A Minibinder for a MarR Family Regulator

The target is a MarR family transcriptional regulator from Alphaproteobacteria.

Target sequence: MSKEYHIRELIMRLARLDVSESWAEDLNPAQRAVLEYLSRANKFSRSPSHVAAFLGTTRGTISQTFKALLQKNYVTEKRSQSDKRVISFDLTQKGRALLARPRLLISGLESLDSSEQNALLSTLQSTLNSLLEQNKGQPFGLCKECRHFTSSNGGGYCNLLSEKLAPPETEQICHEQDPL

Starting binder sequence: MTLEELRARIADPDSDLRELVGDIAAQIDEVPPGQFDELDNAFDVLFFRVVDDPELTAELNRLYEKFRERVWEERR

Co-folded model of the target and the binder:
Amino acid sequence: MSKEYHIRELIMRLARLDVSESWAEDLNPAQRAVLEYLSRANKFSRSPSHVAAFLGTTRGTISQTFKALLQKNYVTEKRSQSDKRVISFDLTQKGRALLARPRLLISGLESLDSSEQNALLSTLQSTLNSLLEQNKGQPFGLCKECRHFTSSNGGGYCNLLSEKLAPPETEQICHEQDPL
Amino acid sequence: MTLEELRARIADPDSDLRELVGDIAAQIDEVPPGQFDELDNAFDVLFFRVVDDPELTAELNRLYEKFRERVWEERR
């Protein structure tokens, strides 16, 4: 078995184990994936279109998923104050509580030493970037690693959106991220 | 149809959604790039309006894919 095939097999096995843990009483893995993205996305990156692009699914599918999450009170709809026709979503307290549970995959990754974690992160990131380039995918990325970011006292400033960023906000995912 | 007219029709509970999707299909290639963000936001709302209609959802998915290809070409 070639290394590429073996690595793909291991990635798929790890993903299946994580998915099996993602089944909650009333959520399926797709619904959980939306909550996880919203928990990490900055406040400008929480529209249905942003979620569909990040997860690689259709807008029709994501609308069905959001309808279910709204009905179960895991998310709440917000409208932009500057344009009330722009919709976005926040997690409710119920949604945040669901995500607070520890995950077996996270525990497995934490058992690696720092050097192993850094190597794995770097190679997975490079692999993902290559696939996105080939398939015209939108990259998404952390505010603190964006061309438009200027650091300041542990927080920062986004020059594209003209927004001050608190320290935790620099670690959030942005749909407009322009990597260095 | 202007994007303001589109949004008004999306917001109107009495709108004929099949007719609206058809009207979008007829003009989507002529939307100027300066209006791409506004159109993308309109799609967000429209997908919720048609969520229980599989035929309209499928048609709207096809229109959205066409729109996304135009967005990508304009950014190249």

All structures and outcomes described here are computed predictions, untested by experiment.

The first mutant changes the binder's alanine 25 to glycine and aspartate 40 to arginine. Ala25, in helix 2, has no lasting contact with the target, while Asp40, in helix 3, forms a salt bridge with the target's Arg59. The complex bearing both mutations is predicted to be tighter than the starting one, and this mutant becomes the parent. Gly25 stays clear of the interface. Arg40 rests against the target's Ser49, which gains hydrogen bonds from the binder's Asp44 and Tyr64. A better fit around this serine may outweigh the lost bridge, though neither mutation is tested alone.

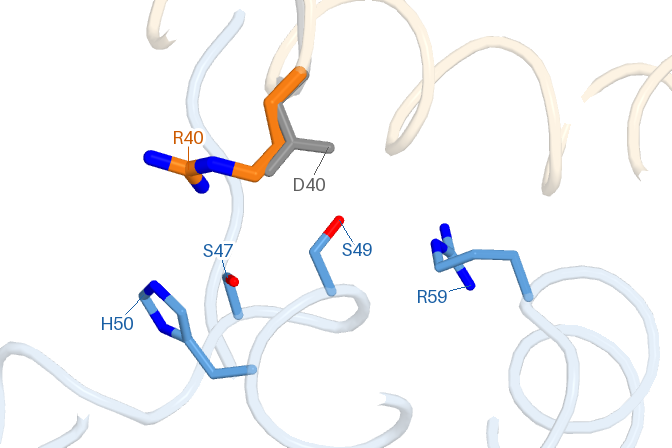
Aspartate 40 to arginine near the target's Ser49 and Arg59, with the old side chain gray, the new one orange and target residues blue. In every panel, a dashed line is a polar contact in that particular model; a bond that most other predictions lack is treated as absent in the text.

Next come alanine 11 to phenylalanine, phenylalanine 47 to lysine and tyrosine 64 to phenylalanine. Ala11 touches the target's Arg85, Phe47 lies against its Arg59 and Gly60, and Tyr64 contacts Arg59 and hydrogen-bonds to Ser49. Owing to these mutations, the modelled complex weakens greatly. No reliable binding arrangement emerges. A lysine beside Arg59 could be repelled, but the three effects cannot be separated.

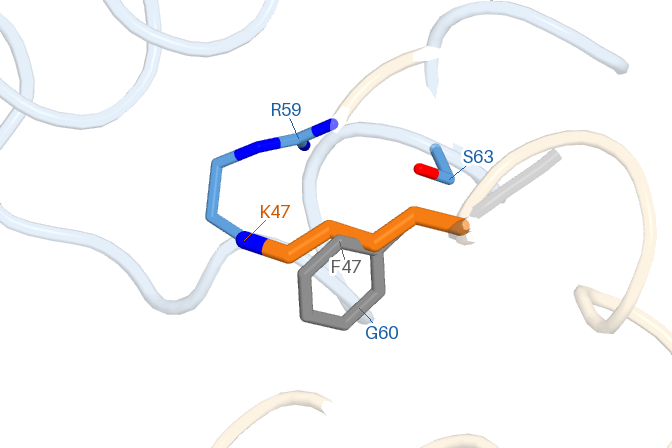
Phenylalanine 47 to lysine, overlaid on the parent's pose, beside the target's Arg59, Gly60 and Ser63.

Another mutant combines arginine 7 to lysine, aspartate 44 to glutamate and aspartate 52 to alanine. Arg7 and Asp52 form salt bridges with the target's Asp83 and Lys67, respectively. Asp44 bridges to its Arg59, hydrogen-bonds to Ser49 and fits against Pro48 and Ile87. Engineered into the parent, the mutations sharply loosen predicted binding. The binder's placement becomes uncertain. Glutamate keeps the charge but may be too long for this close-fitting site, and alanine cannot pair with Lys67.

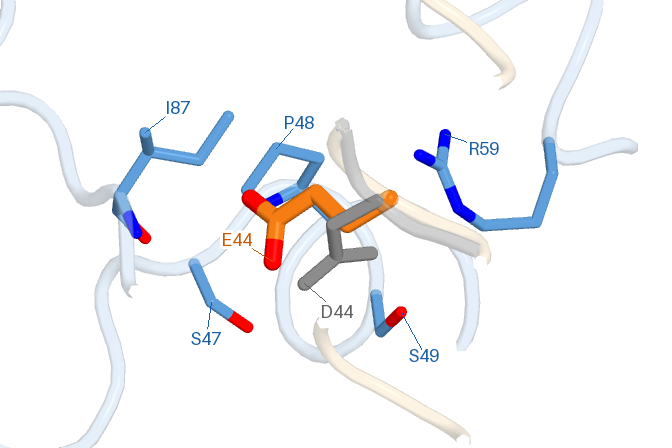
Aspartate 44 to glutamate, overlaid on the parent's pose, among the target's Pro48, Ser49, Arg59 and Ile87.

The mutation of asparagine 61 to aspartate alters a helix 4 residue that hydrogen-bonds to the backbone of the target's Gly60. The resulting complex is likely tighter than the parent's, and Asp61 is carried forward. It bonds to the backbone of both Arg59 and Gly60. These residues begin a target helix, where exposed amide groups and a partial positive charge probably favor a carboxylate.

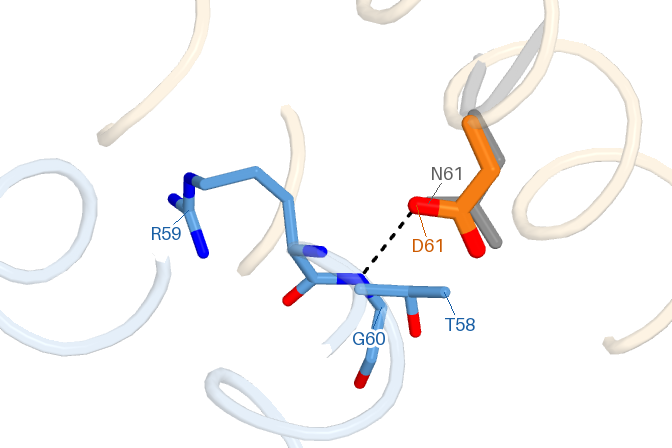
Asparagine 61 to aspartate beside the target's Thr58, Arg59 and Gly60.

Asparagine 41 to tyrosine enlarges a helix 3 residue that leans on the target's Val86. With this mutation, the computed complex weakens. The ring spreads over Arg85, Val86 and Ile87, but the binder's Glu4 and Arg7 lose their salt bridges to the target's Arg85 and Asp83, and Asp44 loses its bond to the Ser49 backbone. The added bulk seems to displace more useful polar contacts.

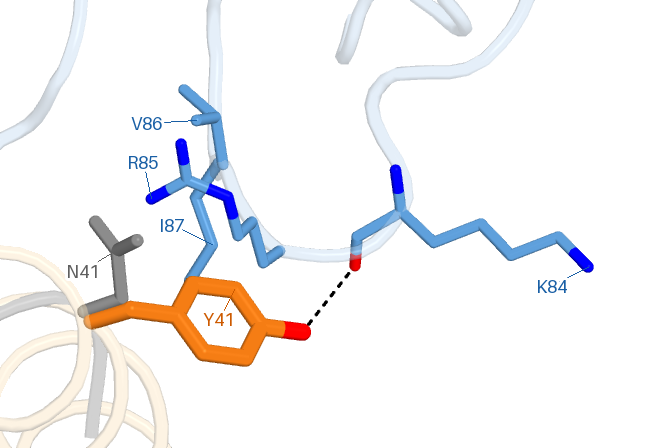
Asparagine 41 to tyrosine against the target's Arg85, Val86 and Ile87.

Aspartate 44 to threonine is then joined with phenylalanine 48 to tyrosine and tyrosine 64 to phenylalanine. Asp44 and Tyr64 both engage the target's Ser49 and Arg59, while Phe48 fills a largely hydrophobic pocket lined by its Pro48, Ser63, Phe66, Ile87 and Phe89. Introduced together, the mutations are expected to loosen binding severely. The mutant has no well-defined position on the target. Losing both the carboxylate and the hydroxyl that hold Ser49 is one plausible cause.

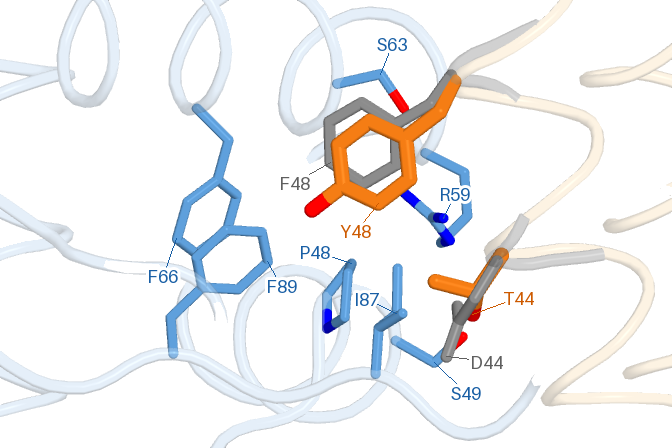
Phenylalanine 48 to tyrosine and aspartate 44 to threonine, overlaid on the parent's pose, near the target's Ser49, Arg59, Phe66 and Phe89.

Phenylalanine 48 to threonine, made alone, removes the ring from that pocket. The complex bearing it is likely no different in strength from the parent's, and Phe48 stays. Thr48 only grazes the target's Ser63 and Ile87. Despite its extensive packing, the ring appears dispensable, a result the contacts do not explain.

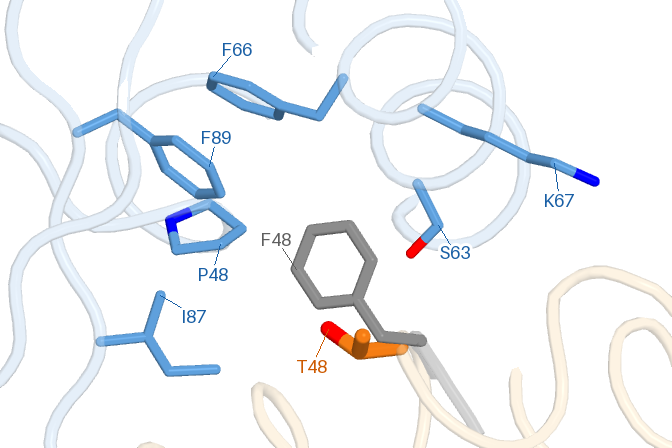
Phenylalanine 48 to threonine among the target's Ser63, Phe66, Ile87 and Phe89.

Arginine 68 to lysine shortens a helix 4 side chain that hydrogen-bonds to the backbone of the target's Lys136. After this mutation, the modelled complex holds about as before, and the parent is retained. Lys68 finds no persistent partner, which suggests that the arginine's bond contributes little.

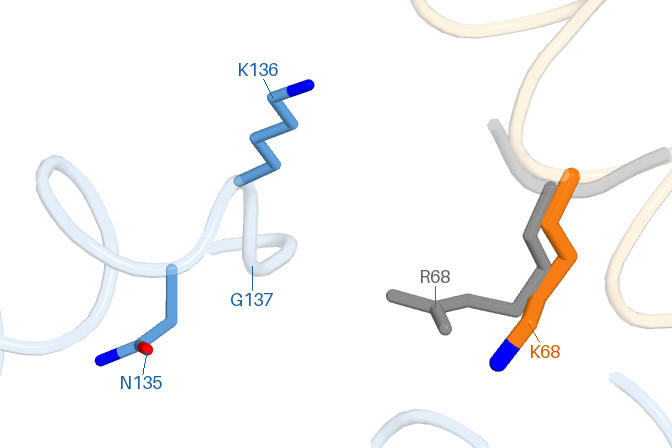
Arginine 68 to lysine near the target's Asn135, Lys136 and Gly137.

Alanine 11 to glutamate and tryptophan 72 to glutamine alter residues that lie against the target's Arg85 and Lys136, respectively. Engineered into the parent, the pair loosens predicted binding. Glu11 forms a salt bridge with the target's Arg79, but the binder's Arg7 leaves Asp83 and approaches the like charge of Arg79. Gln72 scarcely reaches Lys136. Either the rearranged charges or the missing ring could be responsible.

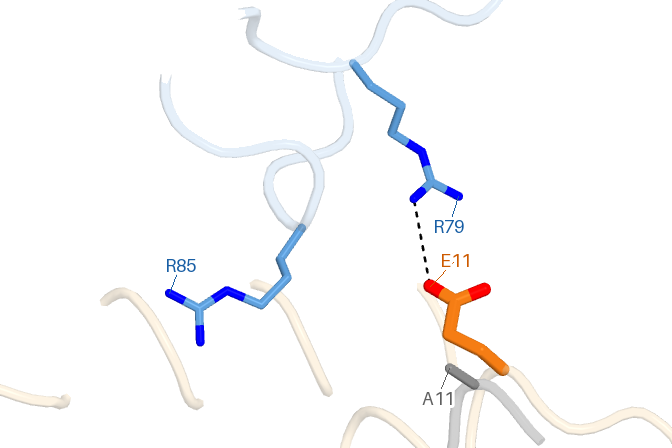
Alanine 11 to glutamate beside the target's Arg79 and Arg85.

Arginine 40 to glutamate reverses the charge next to the target's Ser49, and the accompanying phenylalanine 48 to tryptophan enlarges the ring in the pocket. The complex with both is likely about as tight as with the parent, which remains in place. Glu40 still rests on Ser49, so reach may matter more than charge here. Trp48 shifts toward the target's Lys67 and Leu70 and hydrogen-bonds to Glu77, perhaps offsetting the contacts it gives up with Ile87 and Phe89.

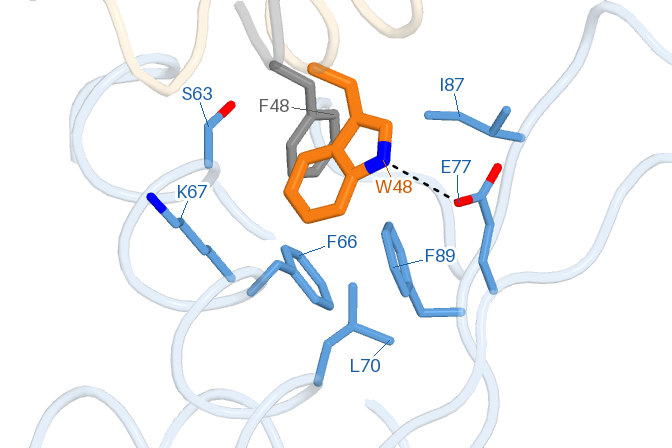
Phenylalanine 48 to tryptophan among the target's Phe66, Lys67, Leu70 and Glu77.

Valine 45 to phenylalanine comes with glutamate 69 to serine and tryptophan 72 to tyrosine. Val45 brushes the target's Arg85, Glu69 brushes its Lys136, and Trp72 packs against that lysine. Owing to the three mutations, the predicted complex weakens. Tyr72 keeps its contact, while Ser69 has none. Phe45 presses on the target's Arg79, Arg85 and Ile87, and although the binder's Glu38 gains a salt bridge, Glu4 and Arg7 lose theirs. As with Tyr41, a large ring may crowd this region.

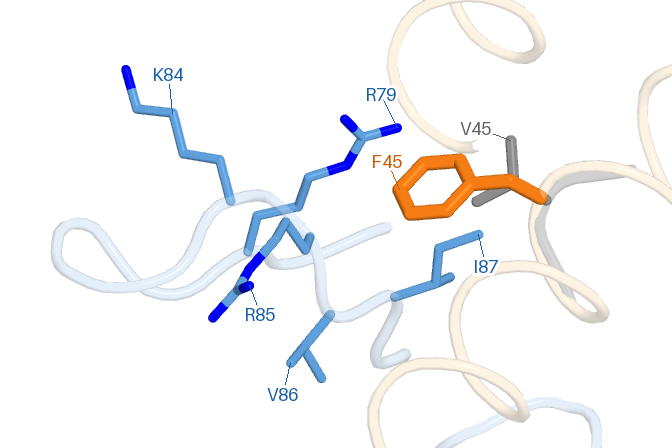
Valine 45 to phenylalanine against the target's Arg79, Arg85 and Ile87.

Glutamate 4 to tryptophan replaces a salt-bridge partner of the target's Arg85, and phenylalanine 47 to leucine replaces the ring over its Arg59 and Gly60. Built into the parent, the two greatly loosen modelled binding. Trp4 hardly meets Arg85, and Leu47 contacts Arg59 and Ser63 but leaves Gly60. Glycine exposes a flat stretch of backbone that a ring probably covers better, though the lost bridge may also count.

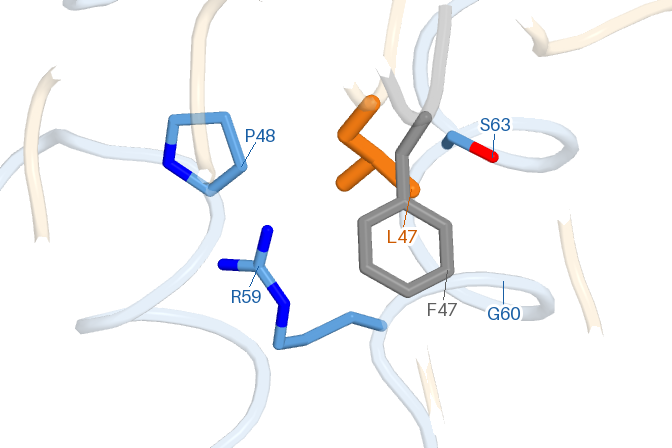
Phenylalanine 47 to leucine beside the target's Arg59, Gly60 and Ser63.

Aspartate 44 to glycine is paired with arginine 68 to lysine, changing residues that bond to the target's Ser49 and Arg59 and to its Lys136 backbone. The complex bearing them is likely far looser than the parent's. No dependable structure for it is obtained. Since Lys68 alone is tolerated, the loss points to Gly44, which removes the carboxylate and may also destabilize helix 3.

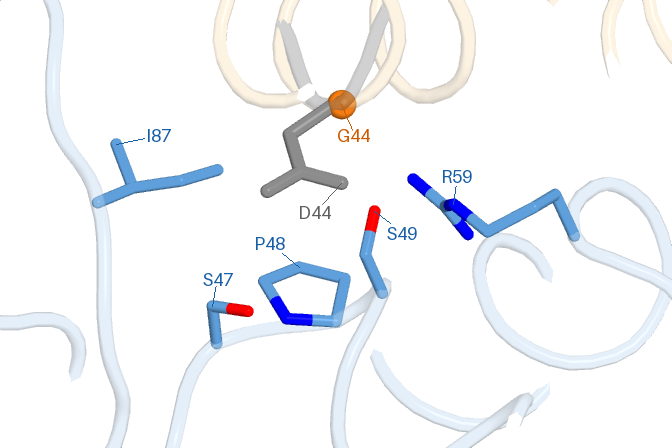
Aspartate 44 to glycine, overlaid on the parent's pose, among the target's Pro48, Ser49, Arg59 and Ile87.

Asparagine 41 to aspartate and phenylalanine 47 to glutamine alter the contacts with the target's Val86 and with its Arg59 and Gly60. As a result, the computed complex weakens markedly. Both new residues keep the same neighbors, although the binder's Tyr64 loses its bond to the target's Ser49. Glutamine may be a poor substitute for an aromatic face. Every mutant lacking Phe47 fares badly, but each carries other mutations too.

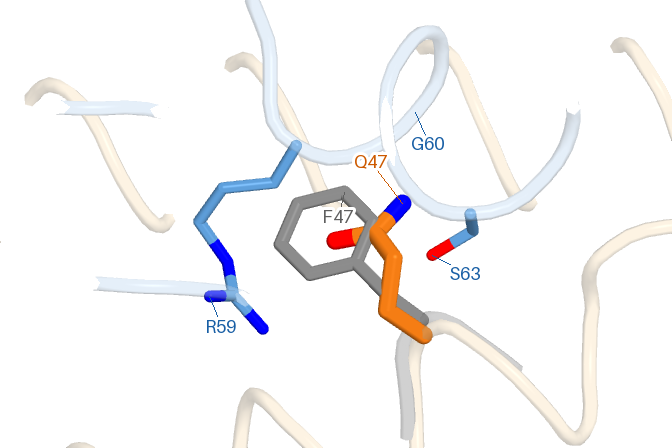
Phenylalanine 47 to glutamine beside the target's Arg59, Gly60 and Ser63.

Phenylalanine 48 to proline changes the pocket residue, while aspartate 61 to asparagine restores the original partner of the target's Gly60 backbone. Engineered into the parent, these mutations loosen predicted binding drastically. Pro48 of the binder merely skims the target's Ser63, Asn61 lacks the bond to Arg59, and the binder's Val51 slips off Lys67. The reversion undoes an earlier gain. Because threonine is tolerated at position 48, any further harm likely reflects proline distorting helix 3.

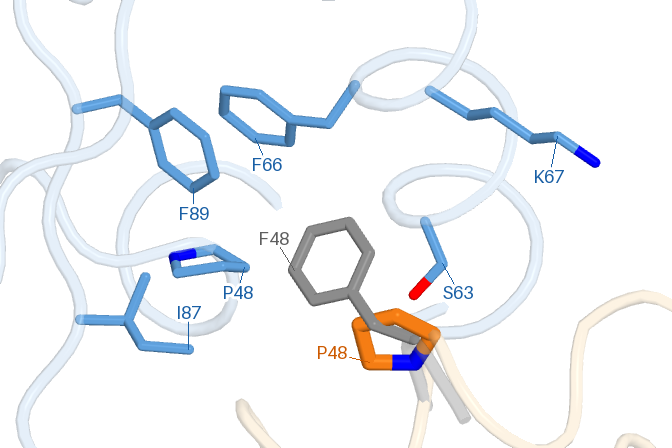
Phenylalanine 48 to proline near the target's Ser63, Phe66, Lys67 and Phe89.

Alanine 8 to aspartate, phenylalanine 48 to methionine and arginine 68 to tyrosine are made together. Ala8 lightly touches the target's Arg85, Phe48 occupies the pocket, and Arg68 bonds to the Lys136 backbone. The complex bearing all three is likely tighter, and this mutant becomes the parent. Asp8 forms a salt bridge with Arg85, Met48 fits against Ser63, Phe66 and Phe89, and Tyr68 keeps the backbone bond. The binder's Glu69 now pairs with Lys136, Asp44 exchanges its Arg59 bridge for a hydrogen bond to Ser47, and Tyr64 releases Ser49. Better charge pairing may explain the gain, but no single mutation can be credited.

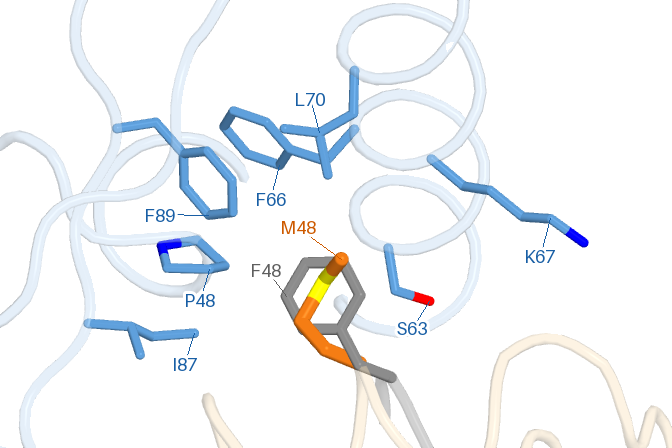
Phenylalanine 48 to methionine among the target's Ser63, Phe66 and Phe89.

Glutamate 69 to aspartate shortens the acid paired with the target's Lys136. With this mutation, the modelled complex stays about as strong, and Glu69 is kept. Asp69 forms the same salt bridge, presumably because the flexible lysine can reach either side chain.

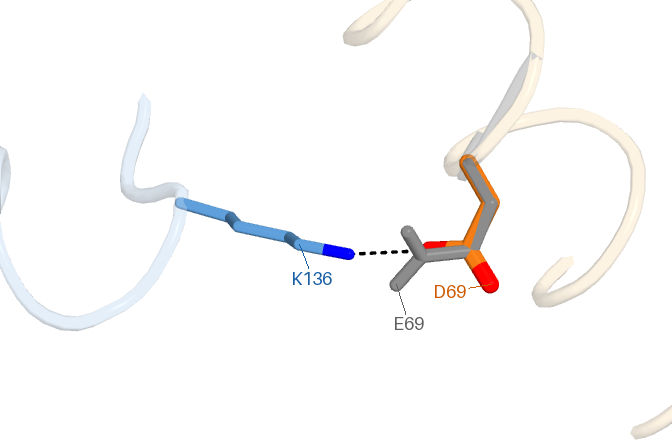
Glutamate 69 to aspartate beside the target's Lys136.

Arginine 7 to glutamine and tryptophan 72 to lysine replace a residue that bridges to the target's Asp83 while lying against Arg85, and one that packs on its Lys136. Placed in the parent, the pair is expected to loosen binding. Gln7 still touches Arg85 but has no salt bridge, Lys72 makes no sustained contact, and the binder's Glu69 parts from Lys136. Losses at both sites probably outweigh any relief of repulsion between Arg7 and Arg85.

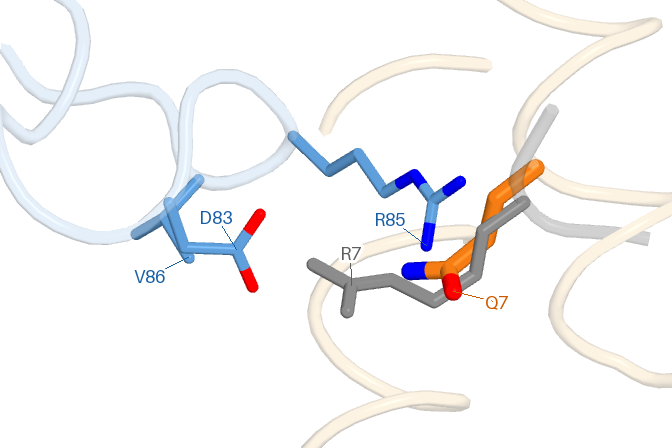
Arginine 7 to glutamine near the target's Asp83, Arg85 and Val86.

The best design overall carries Asp8, Gly25, Arg40, Met48, Asp61 and Tyr68. It is predicted to bind far better than the starting design, through a confidently modelled interface.

Final binder sequence: MTLEELRDRIADPDSDLRELVGDIGAQIDEVPPGQFDELRNAFDVLFMRVVDDPELTAELDRLYEKFYERVWEERR

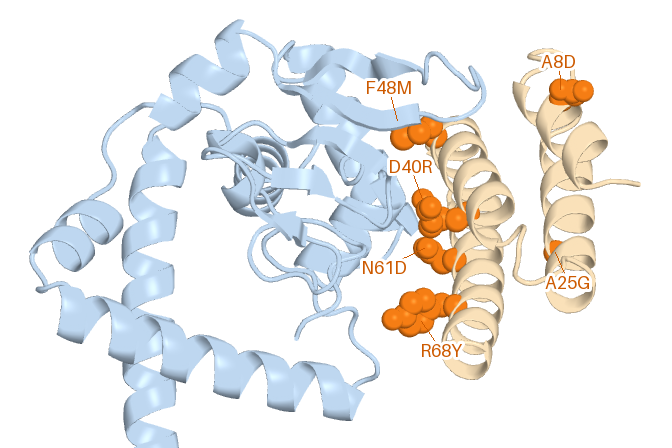
The final complex, with the target pale blue, the binder pale orange and side chains that differ from the start as orange spheres.

The predictions favor a binder centered on the target's Ser49, Arg59 and Gly60. They favor aspartate at binder position 44 to hydrogen-bond with Ser49, phenylalanine at 47 to cover Arg59 and Gly60, and aspartate at 61 to accept bonds from their backbone. Of these, only Asp61 is tested alone. The best design also retains Tyr64 against the target's Arg59 and Asp52 opposite its Lys67. Position 48 is more permissive, with methionine in the best design and phenylalanine, threonine and tryptophan faring about equally.

At the edges, the predictions lean toward complementary charges: acids at binder positions 4 and 8 for the target's Arg85, arginine at 7 for its Asp83, and either acid at 69 for its Lys136, with tryptophan at 72 alongside. They argue against large rings at 41 and probably 45, proline or glycine in the contact face of helix 3, and any added packing that costs established polar contacts.